The target is a globin from Xanthomonadales.

Target sequence: MSDPYSDLQQSYGRCLRGKGFIERFYEVFMASNTEVAAMFARTDFQKQRLALRRGISVAIFHAAGSSVVKRSMEQMAAVHSQGGRCPVAPHLYPYWIDSLITVIAETDEQADEALLTRWREAMDVAIGTFVQGYRTVQ

Starting minibinder sequence: QISRKDVIRAFREEYLKSKSYNDLVKRAEKLVEKFHKEEEEEGEEEGGADNFDSPEAVILELLAKAALKGPGEMSEELEKMLQ

Modelled complex:
């Protein structure tokens, strides 16, 4: 894997400079599917905010093939697996990625269709790992 | 036990030696490997997914901040973390 996805890291930085990027994502995500909204009914959003912020960054480095996030990816896959502490059924990931792309498009003034396509490409790598581990990672 | 401050200090040294962001990432990969070895030798268990003070989590946070280039707040945020 030779694509470092530096452009996505920079795009993510622009999104985070805007106040409320993570909060807006949860707004969009919970509105996208009632099953999602139910998952977060009793969630400590301060912890979820930190977890998502880390998780997006982990996913970018994972797509780039970097070992800096190897342990983080294994831990996240286990948490979201069928037997994990916070399982995420594979059919929900399309809602997750669509919501993320929507909010990136709203927030990053420099994002064009090409950049959003690269965002989707990178996130699909991480989602693929989570889906593959859903039933096999404990 | 490996503290957050030890990890930040080690990362700062690699940051100052790096020639590019990609060089920094590769240096960070080696640094994460080093801390993983130290954790195994000391018998430390991995923290759960919510352990944001683990060496890997701290290094990841620093790498994300280091990717933000330009004058202003983002450079100041990285400087604050690196002291």
């Amino acid at each position: 894997m030779s694509d470092p996805y530096s452009d996505l890291q920079q795009s993510y930085g622009r999104c985070l400079r805007g106040k409320g990027f993570i909060e807006r994502f949860y707004e969009v995500f919970m509105a996208s599917n009632t099953e999602v909204a139910a998952m977060f009914a009793r969630t400590d959003f301060q912890k979820q905010r930190l977890a998502l912020r880390r998780g997006i960054s982990v996913a970018i480095f994972h797509a780039a093939g970097s070992s800096v996030v190897k342990r983080s990816m294994e831990q996240m896959a286990a948490v979201h697996s069928q037997g994990g502490r916070c399982p995420v059924a594979p059919h929900l990931y399309p809602y997750w990625i669509d919501s993320l792309i929507t909010v990136i498009a709203e927030t990053d003034e420099q994002a064009d269709e090409a950049l959003l396509t690269r965002w989707r490409e990178a996130m699909d790598v991480a989602i693929g790992t989570f889906v593959q581990g859903y039933r096999t990672v404990q | 036990q490996i503290s957050r401050k030890d990890v930040i200090r080690a990362f700062r040294e690699e940051y100052l030696k790096s020639k590019s962001y990609n060089d920094l990432v590769k240096r960070a990969e080696k640094l994460v490997e080093k801390f993983h070895k130290e954790e195994e030798e000391e018998g430390e268990e991995e923290g759960g997914a919510d352990n944001f003070d683990s060496p890997e989590a701290v290094i990841l946070e620093l790498l994300a901040k280091a990717a933000l280039k330009g004058p202003g707040e983002m450079s100041e945020e990285l400087e604050k973390m690196l002291q």

Every structure and effect on binding described here comes from a prediction model, not from a laboratory measurement.

## Round 1: Glu29Phe+Glu39Asp

Problem: How is binding affected by Glu29Phe+Glu39Asp in the binder's second helix?

Solution: Negatively, the model predicts. Glu29 hydrogen-bonds to target Ser66 and rests against Val68, while Glu39 forms a salt bridge with target Arg71. The variant cannot be placed reliably, so its contacts are unknown. The starting design remains the parent, the best so far.

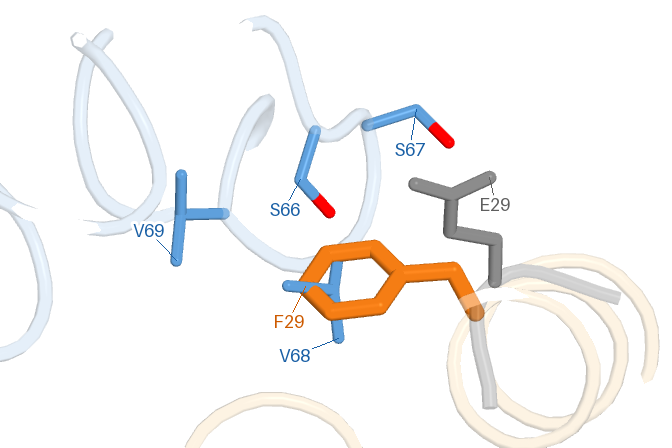
Glu29Phe, overlaid on the parent's pose near target Ser66 and Val68, with the old side chain gray, the new orange and the target blue. These views use one predicted model apiece and draw its polar contacts as dashes; the description keeps to bonds found in a majority of the models.

## Round 2: Glu46Pro+Ala64Gln

Problem: Does Glu46Pro+Ala64Gln help or hurt?

Solution: It helps predicted binding greatly, giving a new parent. In the binder's loop, Pro46 packs against target Arg71, where glutamate made a salt bridge. In the third helix, Ala64 only grazes target Ser57, and Gln64 adds faint contact with target Tyr12 and Leu16. Proline may stiffen the loop, but neither swap is tested alone.

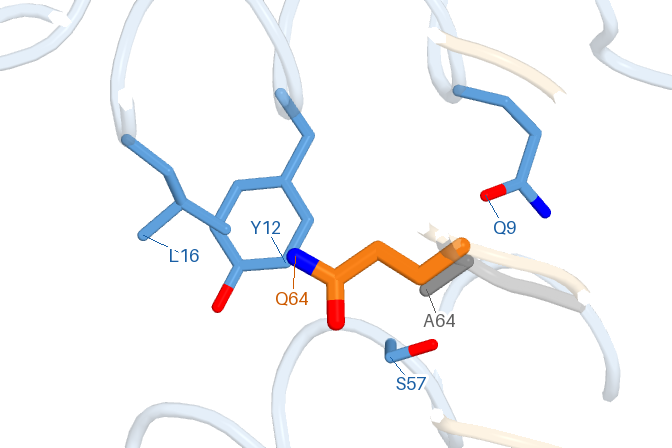
Ala64Gln beside target Tyr12, Leu16 and Ser57.

## Round 3: Tyr21Phe+Glu29His

Problem: Is binding lower or higher after Tyr21Phe+Glu29His?

Solution: Much lower, as modelled, so the parent stays. In the second helix, Phe21 sits more snugly against target Ser6 and Gln9 than tyrosine did. His29 hydrogen-bonds to target Ser67 but gives up glutamate's contacts with Ser66 and Val68, a plausible cost. Binder Asp50 also loses a salt bridge to target Lys47.

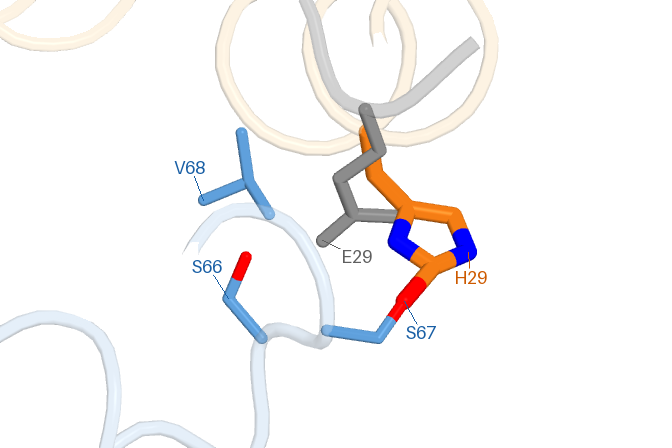
Glu29His beside target Ser66, Ser67 and Val68.

## Round 4: His36Glu

Problem: Is His36Glu bad news for binding?

Solution: Yes, predicted binding weakens, and the swap is dropped. His36, in the second helix, packs against target Arg71 and hydrogen-bonds to it. Glutamate keeps the packing and makes a salt bridge. That looks attractive on paper, so the contacts don't explain the loss.

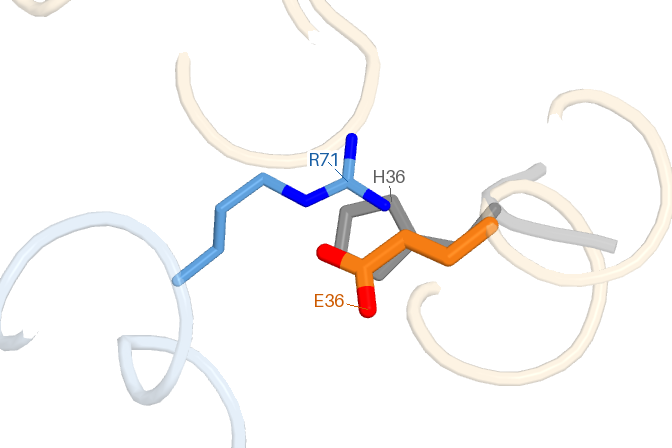
His36Glu beside target Arg71.

## Round 5: Ala49Ile

Problem: Would you keep the Ala49Ile variant or drop it?

Solution: Keep it; predicted binding improves, and it becomes the parent. Both residues hydrogen-bond to target Arg54 through the loop's backbone, but isoleucine also reaches target Ser72, Gln75 and Met76. Its branched hydrocarbon probably fills space that alanine leaves empty. Binder Asn51 gains its own backbone bond to target Arg54.

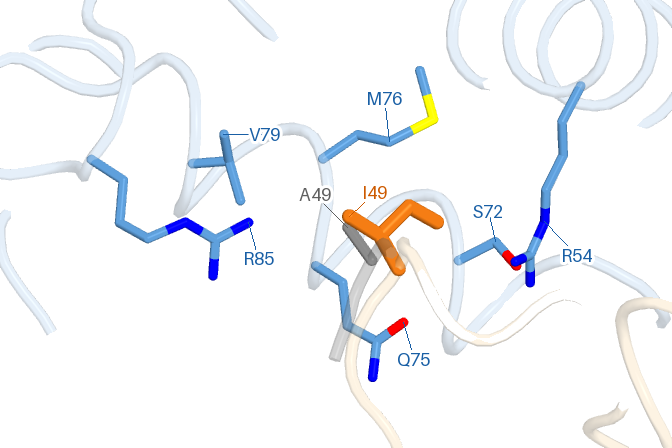
Ala49Ile among target Arg54, Ser72, Gln75 and Met76.

## Round 6: Ile49Gln

Problem: Is complex formation favored or disfavored by Ile49Gln?

Solution: Disfavored, by prediction, so Ile49 stays. Glutamine leaves target Ser72, Gln75 and Met76 to touch Val79 and hydrogen-bond to Arg85, and binder Asn51 loses its backbone bond. The new polar contact apparently cannot replace isoleucine's packing.

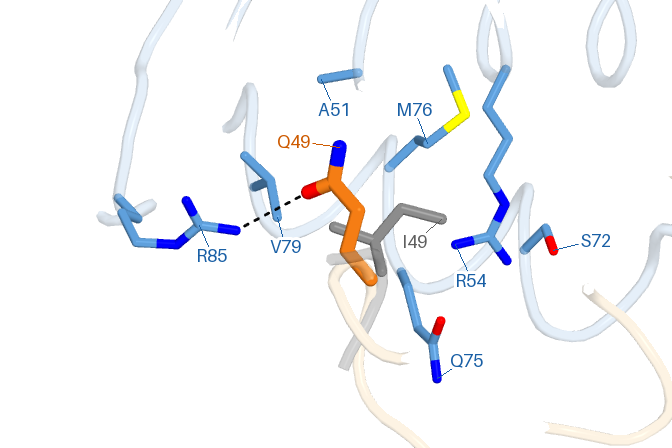
Ile49Gln among target Met76, Val79 and Arg85.

## Round 7: Phe52Gln+Leu60Phe+Leu68Gln

Problem: How is binding affected by Phe52Gln+Leu60Phe+Leu68Gln?

Solution: Very negatively in the model, and the parent stands. Loop residue Gln52 hydrogen-bonds to target Arg54 but loses phenylalanine's contact with Leu50. In the third helix, Phe60 keeps leucine's target partners (Ser57, Val58, Phe61 and Val69) and adds Arg54. Gln68 still touches target Gly13 and adds a backbone bond to Arg17. Lost hydrophobic contact at 52 or crowding at 60 could be responsible.

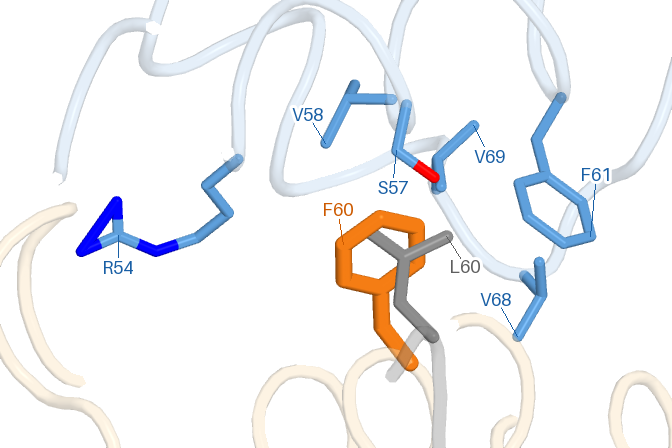
Leu60Phe among target Ser57, Val58, Phe61 and Val69.

## Round 8: Ser18Ala

Problem: Does Ser18Ala help or hurt?

Solution: Neither; predicted binding is about the same, and the parent keeps serine. Neither residue at this loop position makes lasting contact with the target, so removing the hydroxyl probably costs little.

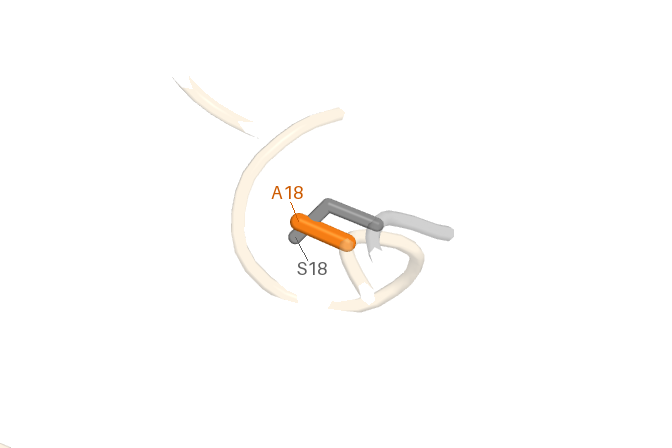
Ser18Ala, with no target residue close enough to draw.

## Round 9: Asn51Asp

Problem: Is binding lower or higher after Asn51Asp?

Solution: Neither; it is computed to be essentially the same, and Asn51 stays. Both loop residues bond to target Arg54 through their backbone, which may be why the side chain matters little.

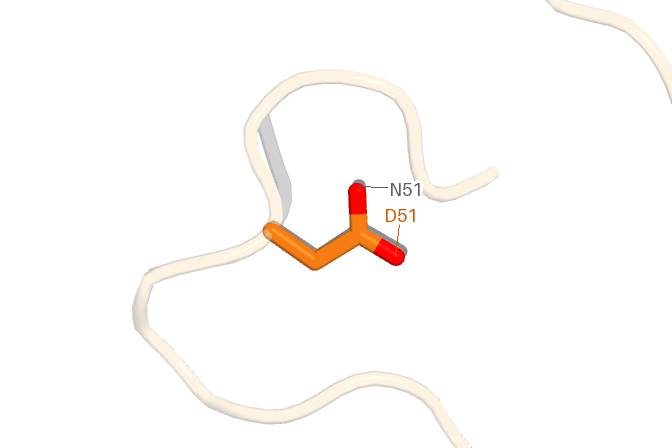
Asn51Asp, with no target residue near enough to appear.

## Round 10: Glu42Ala+Leu68Thr+Lys69Phe

Problem: Is Glu42Ala+Leu68Thr+Lys69Phe bad news for binding?

Solution: No, the prediction is good news, and all three swaps join the parent. Binder positions 42 and 69 have no consistent target contact before or after. Leu68 rests on target Gly13, whereas Thr68 only brushes Gln9, Gln10 and Gly13. Elsewhere, binder His36 gains a hydrogen bond to target Arg71, while binder Glu56 stops packing against it. These contacts don't clearly explain the gain.

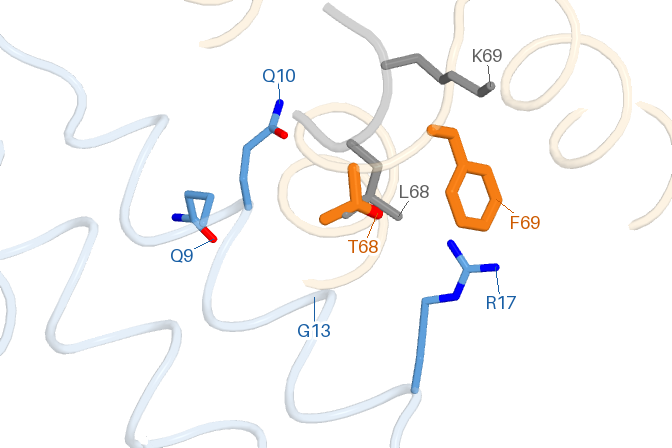
Leu68Thr+Lys69Phe with target Gln9, Gln10, Gly13 and Arg17.

## Round 11: Ile49Glu

Problem: Would you keep the Ile49Glu variant or drop it?

Solution: Drop it; predicted binding suffers badly. Glutamate trades packing on target Ser72, Gln75 and Met76 for contact with Val79 and a salt bridge to Arg85. Binder Asp50 loses its bridge to that same arginine, so the new charge seems merely to take over its neighbor's partner.

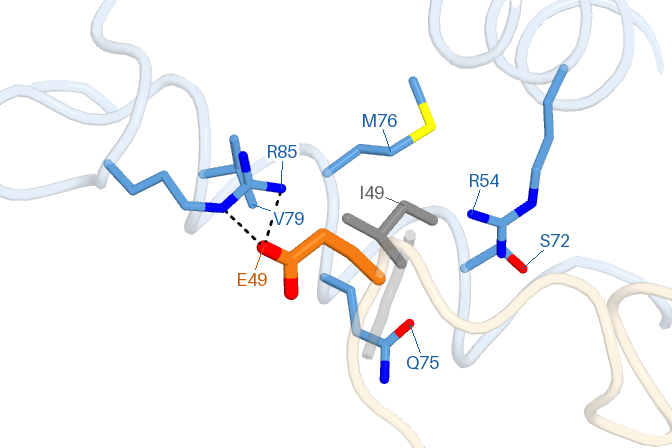
Ile49Glu among target Met76, Val79 and Arg85.

## Round 12: Pro46Glu+Ile49Pro

Problem: Is complex formation favored or disfavored by Pro46Glu+Ile49Pro?

Solution: Strongly disfavored in the model, so neither swap is kept. Glu46 touches target Arg71, as proline did, without recovering its original salt bridge. Pro49 contacts target Gln75 and Val79 but loses Ser72 and Met76. Binder Asn51's backbone bond also disappears, suggesting that the loop sits differently.

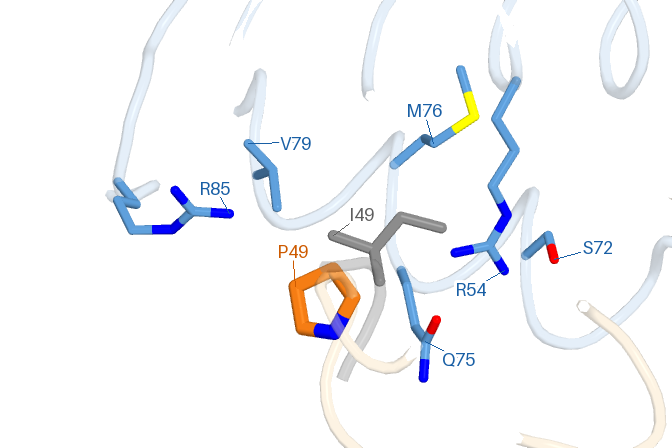
Ile49Pro among target Ser72, Gln75, Met76 and Val79.

## Round 13: Ile49Asp

Problem: How is binding affected by Ile49Asp?

Solution: Negatively, as predicted, and isoleucine stays. Like glutamate, aspartate touches target Val79 and pairs with Arg85, while binder Asp50 loses its bridge. The packing against target Ser72, Gln75 and Met76 goes again, which is probably what the polar replacements are missing.

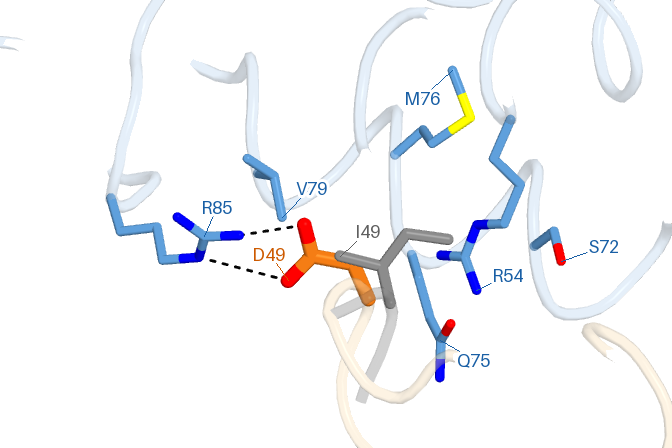
Ile49Asp among target Met76, Val79 and Arg85.

## Round 14: Pro46Arg+Asn51Lys+Phe52Val

Problem: Does Pro46Arg+Asn51Lys+Phe52Val help or hurt?

Solution: It hurts modelled binding and is set aside. Arg46 keeps proline's contact with target Arg71 but puts two positive charges together. Lys51 preserves the backbone bond. Phe52 lies across target Leu50, Ala51 and Arg54, whereas the smaller valine scarcely reaches Arg54. Repulsion and lost packing are both plausible causes.

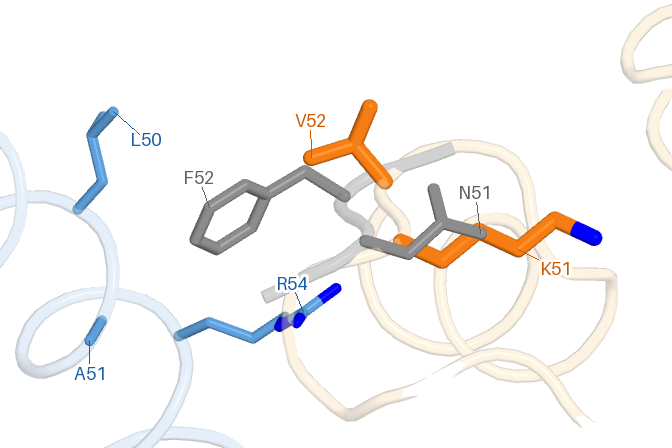
Phe52Val+Asn51Lys with target Leu50, Ala51 and Arg54.

## Round 15: Glu29His+Leu63Trp+Thr68His

Problem: Is binding lower or higher after Glu29His+Leu63Trp+Thr68His?

Solution: Lower, by prediction, so the parent holds. His29 keeps target Val68 but loses glutamate's hydrogen bonds to Ser66 and Ser67. In the third helix, Trp63 retains target Phe61 but loses Val68, while His68 makes fuller contact than threonine, reaching target Gln10, Gly13 and Arg17. Binder Leu60 comes away from target Ser57 and Val58, perhaps because the bulkier residues shift the helix.

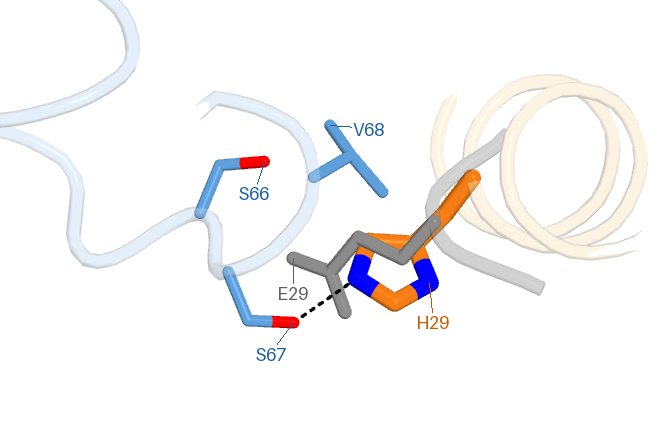
Glu29His near target Ser66, Ser67 and Val68.

## Round 16: Glu29Ser

Problem: Is Glu29Ser bad news for binding?

Solution: Yes, computed binding falls, and Glu29 stays. Serine still hydrogen-bonds to target Ser66 and touches Val68, but it bonds to the backbone of Val68 instead of Ser67 and no longer packs against Ser67. Glutamate's longer reach or its charge may suit this target loop better.

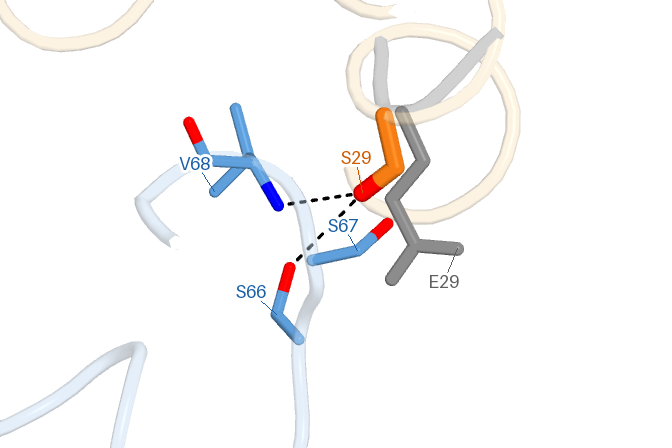
Glu29Ser beside target Ser66, Ser67 and Val68.

## Round 17: His36Glu+Ile49Pro

Problem: Would you keep the His36Glu+Ile49Pro variant or drop it?

Solution: Drop it; binding is expected to suffer. Glu36 again replaces a hydrogen bond to target Arg71 with a salt bridge. Pro49 keeps the backbone bond to target Arg54 but exchanges Ser72, Gln75 and Met76 for Val79. Earlier rounds suggest that both swaps could contribute.

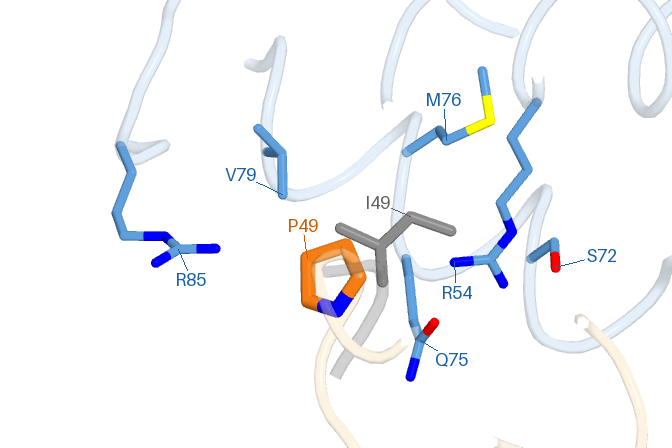
Ile49Pro among target Arg54, Met76 and Val79.

## What this target wants

The best design is the parent from round 10. It carries Glu42Ala+Glu46Pro+Ala49Ile+Ala64Gln+Leu68Thr+Lys69Phe and is predicted to bind far better than the start, with a confidently modelled interface.

Final sequence: QISRKDVIRAFREEYLKSKSYNDLVKRAEKLVEKFHKEEEEAGEEPGGIDNFDSPEAVILELLQKAATFGPGEMSEELEKMLQ

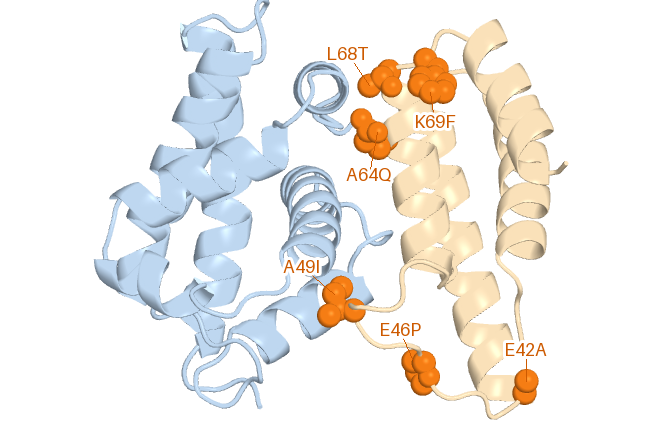
The final complex, with the target pale blue, the binder pale orange and the changed side chains as orange spheres.

The predictions favor a binder loop that packs closely. The clearest case is a branched hydrophobic residue at 49, against target Ser72, Gln75 and Met76: isoleucine beats alanine, glutamine, glutamate and aspartate in single swaps. Proline at 46, against target Arg71, and an aromatic ring at 52, over target Leu50, Ala51 and Arg54, also look useful, though only combined swaps test them. Binder Asp50 pairs with target Arg85, and position 51 contributes through its backbone.

On the binder's helices, the models favor glutamate at 29, facing target Ser66 to Val68, and histidine over glutamate at 36. Binder Glu39 and Glu56 already supply acidic partners for target Arg71, while binder Val25, Leu60 and Leu63 cover the hydrophobic patch around target Phe61.

The predictions argue against polar side chains at 49, shortening Glu29 to serine, and assuming that a new salt bridge will pay for the contacts it replaces. More tentatively, they disfavor proline at 49, positive charge at 46, smaller residues at 52 and bulky aromatics at 60 or 63.